Biochemist: The target is arsenate reductase (glutaredoxin) from Salinicola, with this sequence: MPTLTLYHNSRCSKSREALALLESRGVEVIERRYLNDPLSREELEGLALRLGDDADQILRREETEWQMRGIDEPTRAQIIDAIVEHPRLMQRPIADDGEYAVVGRPPQAVLQLI

The starting nanobody, numbered sequentially along its chain, is: QVQLQESGGGLVQAGGSLRLSCAASGNTDSISVVGWYRQAPGKEREFVAGILGDNTRSADSVKGRFTISRDNAKNTVYLQMNSLKPEDTAVYYCAASVIGEPDQYWGQGTQVTVSS

Structural biologist: All the structures and binding outcomes here come from computation, not measurement.

Biochemist: What does I51L do in the binder's CDR2?

Structural biologist: Predicted binding is unchanged. Isoleucine and leucine both only graze the target's M68, although the binder's neighboring L52 now rests against that methionine. The starting design remains the current lead.

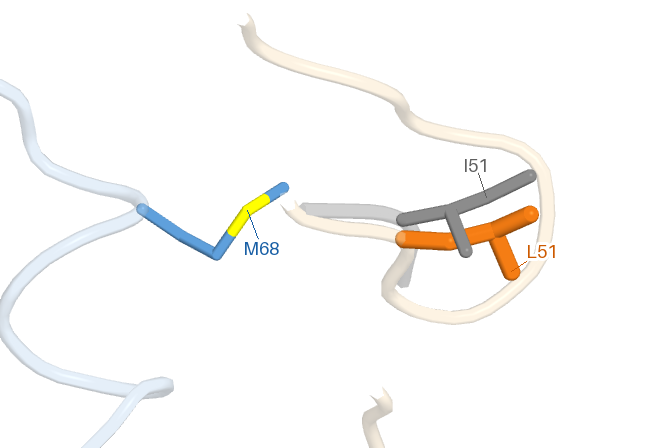
I51L near the target's M68, with the old side chain gray, the new one orange and target residues blue. Each close-up shows one of several predicted models, with close polar atoms joined by dashes; the text follows the consensus of the predictions, so the two can differ.

Biochemist: What about V33L in CDR1, with I99V and P102A in CDR3?

Structural biologist: That variant ranks far lower. In the lead, V33 sits against the target's helical T64 and E65, and I99 has no steady contact. P102 lies against the target's R11 and hydrogen-bonds through its backbone to R60. The variant cannot be placed reliably on the target. Leucine might crowd the helix, but no substitution can be singled out.

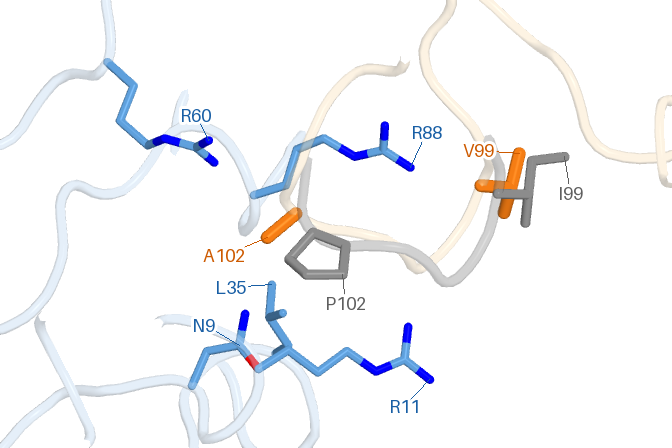
P102A and I99V laid onto the earlier design's pose, with the target's N9, R11, L35, R60 and R88.

Biochemist: And T56I, in CDR2?

Structural biologist: It ranks level with the lead. Threonine only brushes the target's M68, and the more hydrophobic isoleucine does the same.

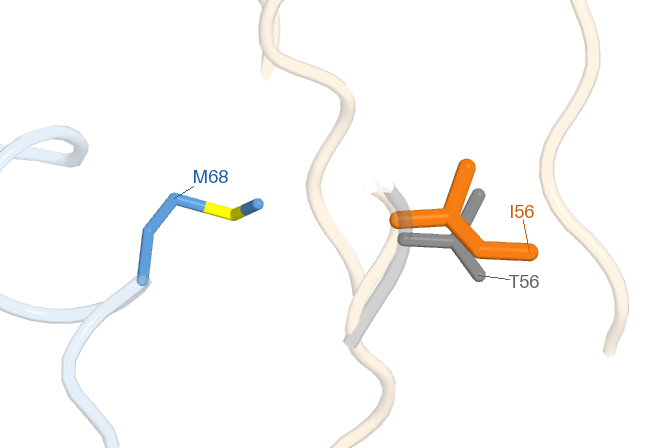
T56I beside the target's M68.

Biochemist: How does T56V compare?

Structural biologist: Again, predicted affinity holds steady. Valine roughly keeps threonine's shape and its marginal contact with the target's M68, so the hydroxyl seems dispensable. Neither substitution at 56 is kept.

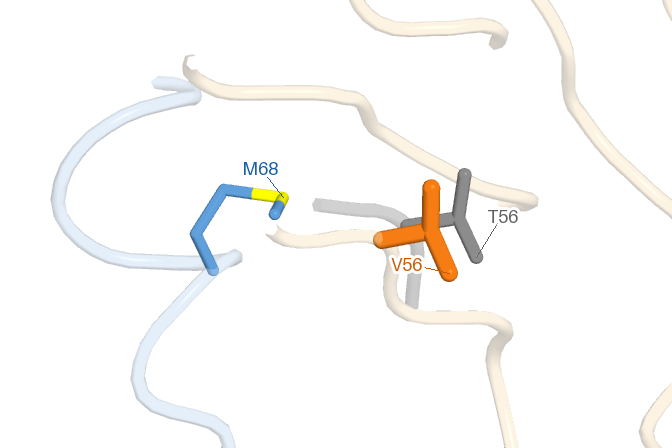
T56V and the target's M68.

Biochemist: Next comes G35S in CDR1, N55I in CDR2 and P102L in CDR3.

Structural biologist: The calculation strongly disfavors this combination. Originally G35 skims the target's T64, N55 skims M68, and P102 contacts R11 and R60. The variant has no dependable binding geometry to compare. A side chain at 35 or a bulkier one at 102 could be hard to accommodate, but their effects aren't separated.

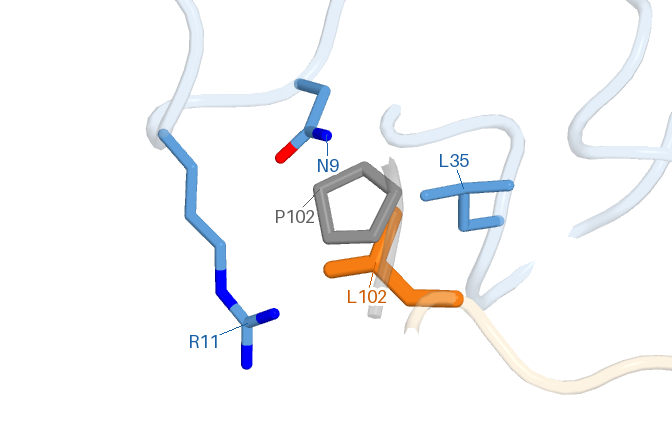
P102L with the target's N9, R11 and L35.

Biochemist: What happens with R57T, in CDR2?

Structural biologist: Predicted binding is improved, and this becomes the current lead. Arginine hydrogen-bonds to the backbone of the target's Q67 and lies against M68 and G70. Threonine instead bonds to the M68 backbone and nestles against that residue, as the binder's F47 and L52 now do too.

A like-charge approach between binder D60 and target D72 disappears, though so do the contacts of binder E101 with target R88 and binder W106 with target E62. Closer packing around the methionine and less repulsion may outweigh those losses in this design.

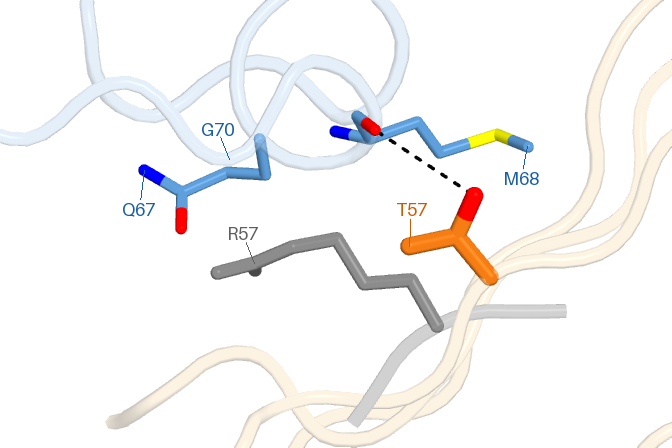
R57T with the target's Q67, M68 and G70.

Biochemist: On that lead, what about G35S with D103T and Q104P in CDR3?

Structural biologist: It is a much poorer predicted binder. In the lead, G35 lies at the edge of the target's T64, Q104 hydrogen-bonds to T64, and D103 forms salt bridges with R60 and R92. The variant's placement is too uncertain to read contacts from. Threonine lacks aspartate's charge, and proline cannot donate a hydrogen bond, so either could contribute, as could the serine.

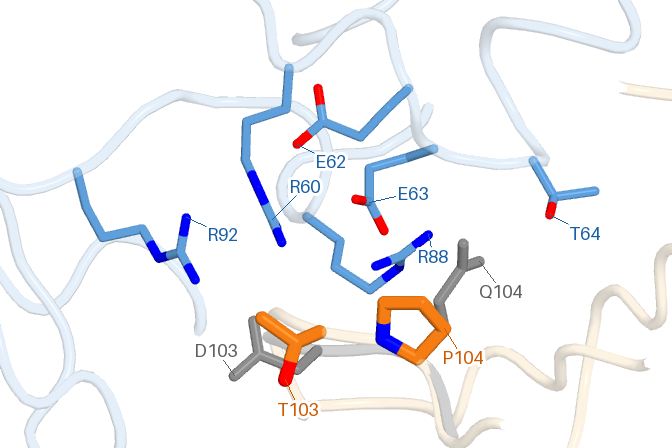
Q104P and D103T laid onto the earlier design's pose, with the target's R60, E62, E63, T64, R88 and R92.

Biochemist: And T57R, P102A and Q104E together?

Structural biologist: Predicted affinity increases, and all of them carry forward into the new lead. The restored R57 regains the target's Q67 backbone and G70, while the binder's F47 and L52 leave M68. A102 gives up proline's packing against the target's N9, R11 and L35 but retains backbone hydrogen bonds to R60 and R88.

E104 keeps glutamine's hydrogen bond to the target's T64, adds one to its backbone, and lies against R88, forming a salt bridge. That pairing may offset the nearby negative charges of the target's E63 and E65, though the substitutions share the credit. Evidently P102A can be tolerated, despite its presence in an earlier low-ranking variant.

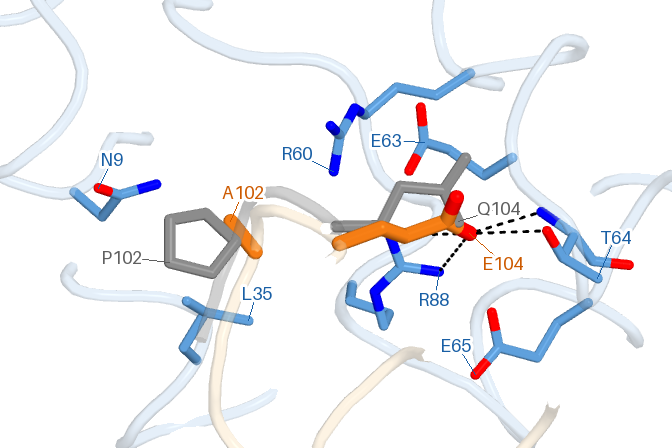
P102A and Q104E with the target's N9, L35, R60, E63, T64, E65 and R88.

Biochemist: What does E101D do in CDR3?

Structural biologist: Predicted binding is reduced, so glutamate stays. Both residues hydrogen-bond through their backbone to the target's R88, and aspartate adds a salt bridge to R11. However, the binder's E104 loses its packing and salt bridge with R88, and V33 loses the target's M68. The shorter side chain may shift the loop, at a cost that the new salt bridge and added hydrogen bonds don't repay.

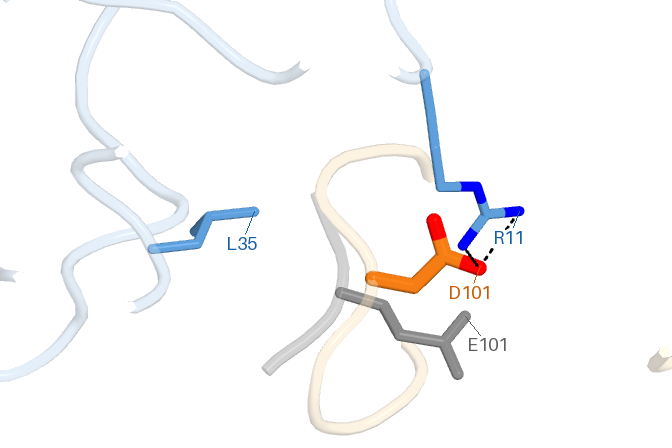
E101D with the target's R11 and L35.

Biochemist: How does V33A fare in CDR1?

Structural biologist: It ranks higher and takes over as the lead. Valine touches the target's T64, E65 and M68, whereas alanine keeps only T64 and E65. Meanwhile, the binder's S32 gains a hydrogen bond to E65, and L52 settles against M68. A smaller side chain probably lets its neighbors fit the helix better.

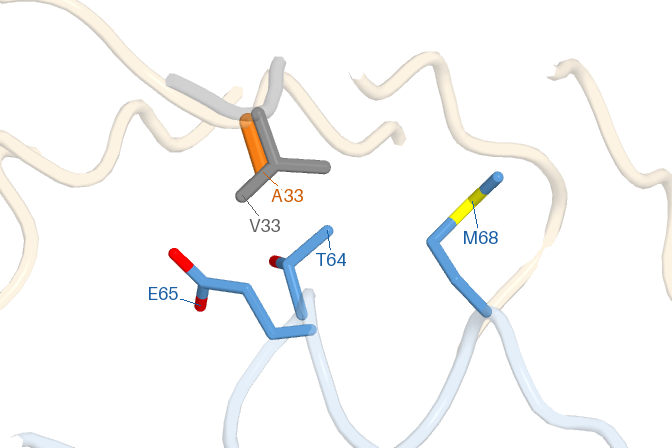
V33A with the target's T64, E65 and M68.

Biochemist: What about S32K, A33P and G35E, all in CDR1?

Structural biologist: Predicted affinity decreases sharply. The lead's S32 hydrogen-bonds to the target's E65, A33 rests on T64 and E65, and G35 just reaches T64. No trustworthy complex emerges for the variant. Long charged side chains and a rigid proline may not suit this close approach to the helix, but their individual effects are unknown.

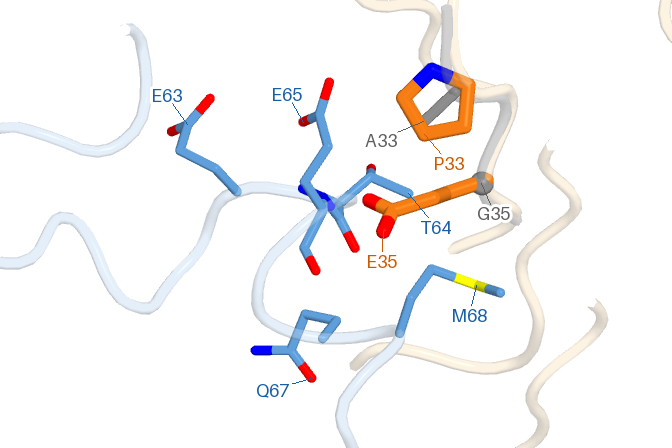
A33P and G35E laid onto the earlier design's pose, with the target's E63, T64, E65, Q67 and M68.

Biochemist: And D103F alone?

Structural biologist: The calculation disfavors it, and aspartate stays. Salt bridges to the target's R60 and R92 give way to phenylalanine lying against R11 and C12, and the binder's E104 loses its packing against R88. An aromatic ring seems a poor substitute for a carboxylate beside these positively charged loop residues.

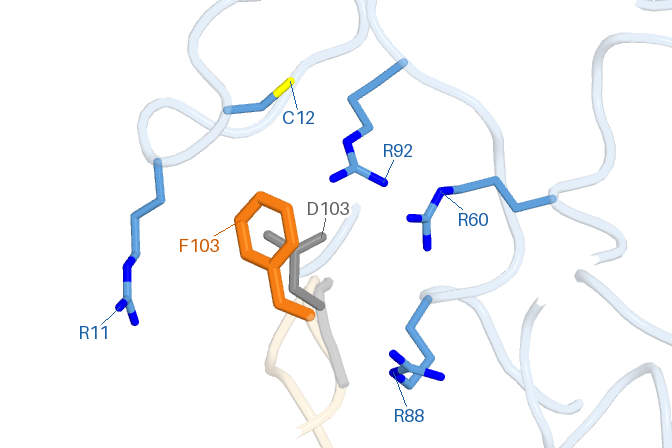
D103F with the target's R11, C12, R60, R88 and R92.

Biochemist: What does T56M give?

Structural biologist: No real change in predicted binding, so it isn't kept. Despite its length, methionine makes only the same glancing contact with the target's M68. The binder's L52 picks up a contact with the target's E65, without evident benefit.

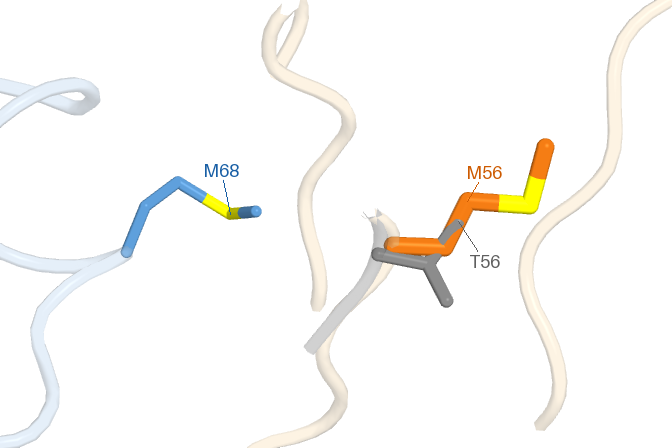
T56M near the target's M68.

Biochemist: How about V34Y in CDR1, with G100L and E104S in CDR3?

Structural biologist: The variant ranks about the same, and the lead stands. Position 34 stays marginal to the target's T64, while L100 grazes N36 as well as the L35 that glycine skimmed. S104 trades glutamate's bonds to the target's T64 and salt bridge with R88 for hydrogen bonds to E63 and R88, and it removes the like-charge pairing with E63 and E65.

Elsewhere, the binder's S97 gains a hydrogen bond to R88, while A33 loses its helix contacts. Gains and losses may cancel, and glutamate at 104 is not essential in this combination.

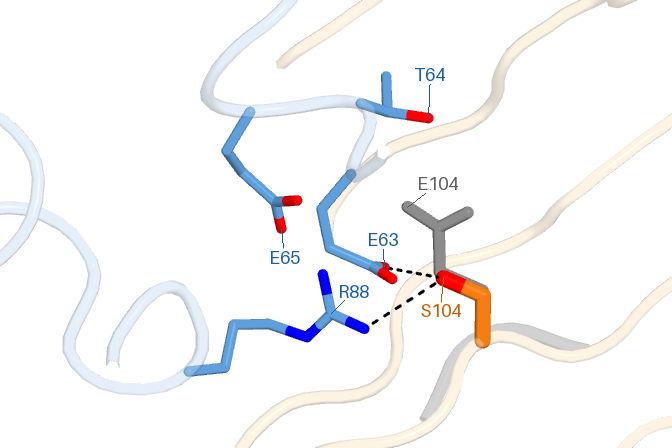
E104S with the target's E63, T64, E65 and R88.

Biochemist: What does R57T do on the current lead?

Structural biologist: This time predicted binding is unchanged, so arginine stays. As before, threonine exchanges the target's Q67 backbone and G70 for a backbone bond to M68, and the binder's F47 gains M68 contact. But the binder's L52 already touches M68, and S32 now loses its bond to the target's E65. That may explain why the earlier advantage doesn't recur.

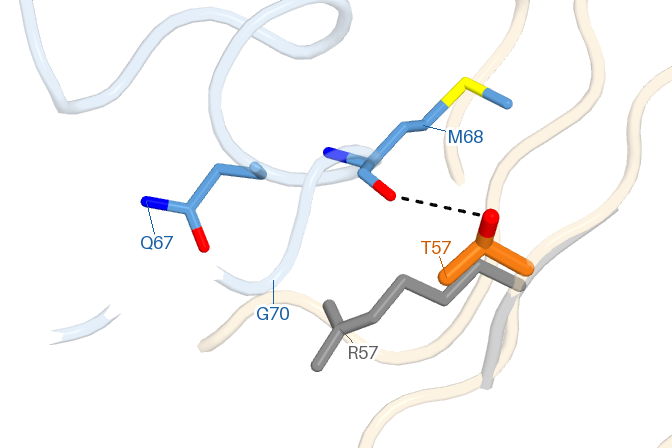
R57T beside the target's Q67, M68 and G70.

Biochemist: And I51M and T56I in CDR2, with S97Y in CDR3?

Structural biologist: Predicted binding is greatly reduced. Positions 51 and 56 still hardly reach the target's M68. Tyrosine keeps serine's contact with the target's R88 but loses its hydrogen bond to E65. The binder's S32 and A33 also lose E65, and E101 loses its backbone bond to R88 while gaining a salt bridge with R11. Binder D60 and D103 approach the like-charged target D72 and E63, respectively.

The bulky tyrosine is the likeliest cause, since earlier substitutions at 51 and 56 were neutral, but it isn't examined alone.

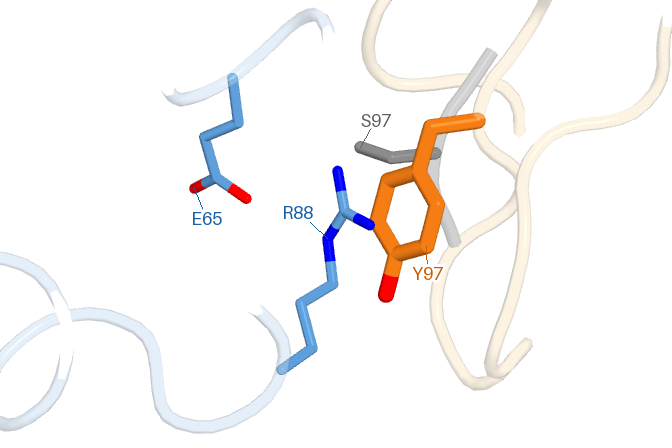
S97Y with the target's E65 and R88.

Biochemist: What about N55D, in CDR2?

Structural biologist: Predicted affinity stays level, and asparagine is retained. Both residues sit at the fringe of the target's M68, where the added charge has no evident partner.

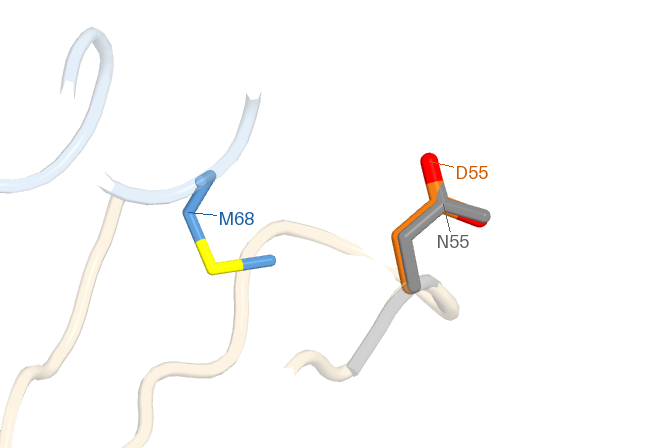
N55D near the target's M68.

Biochemist: Which design ranks highest overall?

Structural biologist: The lead established by V33A. It differs from the start by V33A, P102A and Q104E, ranks far higher, and has a confidently predicted interface. Its sequence is: QVQLQESGGGLVQAGGSLRLSCAASGNTDSISAVGWYRQAPGKEREFVAGILGDNTRSADSVKGRFTISRDNAKNTVYLQMNSLKPEDTAVYYCAASVIGEADEYWGQGTQVTVSS

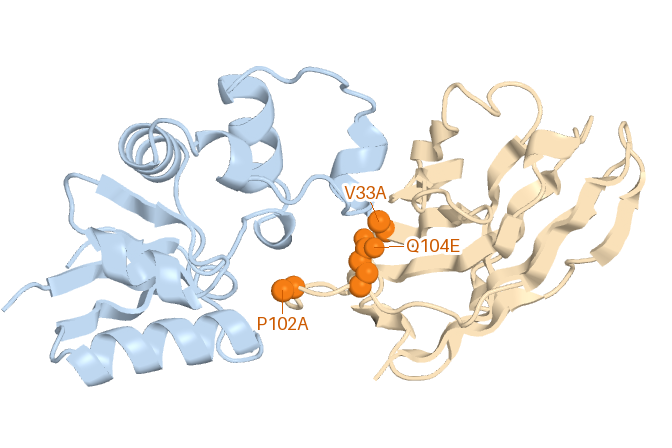
The final complex, with the target pale blue, the binder pale orange and side chains that differ from the start as orange spheres.

Biochemist: So what does this target want from a binder?

Structural biologist: Against the target's T64 and E65, the predictions favor small residues: alanine at binder position 33, with serines at 32 and 97 hydrogen-bonding to E65. The binder's framework Y37 bonds to the target's T64 and E62 backbone, while F47 and L52 cover Q67 and M68. Arginine and threonine both serve at binder position 57.

The target's arginines call for hydrogen-bond acceptors and well-placed negative charge. The binder's D103 pairs with R60 and R92, the backbone at 101 and 102 engages R88, and E104 links R88 with T64, although serine serves there in one combination.

The predictions argue against shortening binder E101 or putting an aromatic ring at 103. Less certainly, because those substitutions come in groups, they discourage bulk at 33 or 97, replacing G35, and proline at 104. Single substitutions at the binder's peripheral positions 51, 55 and 56 bring no predicted gain.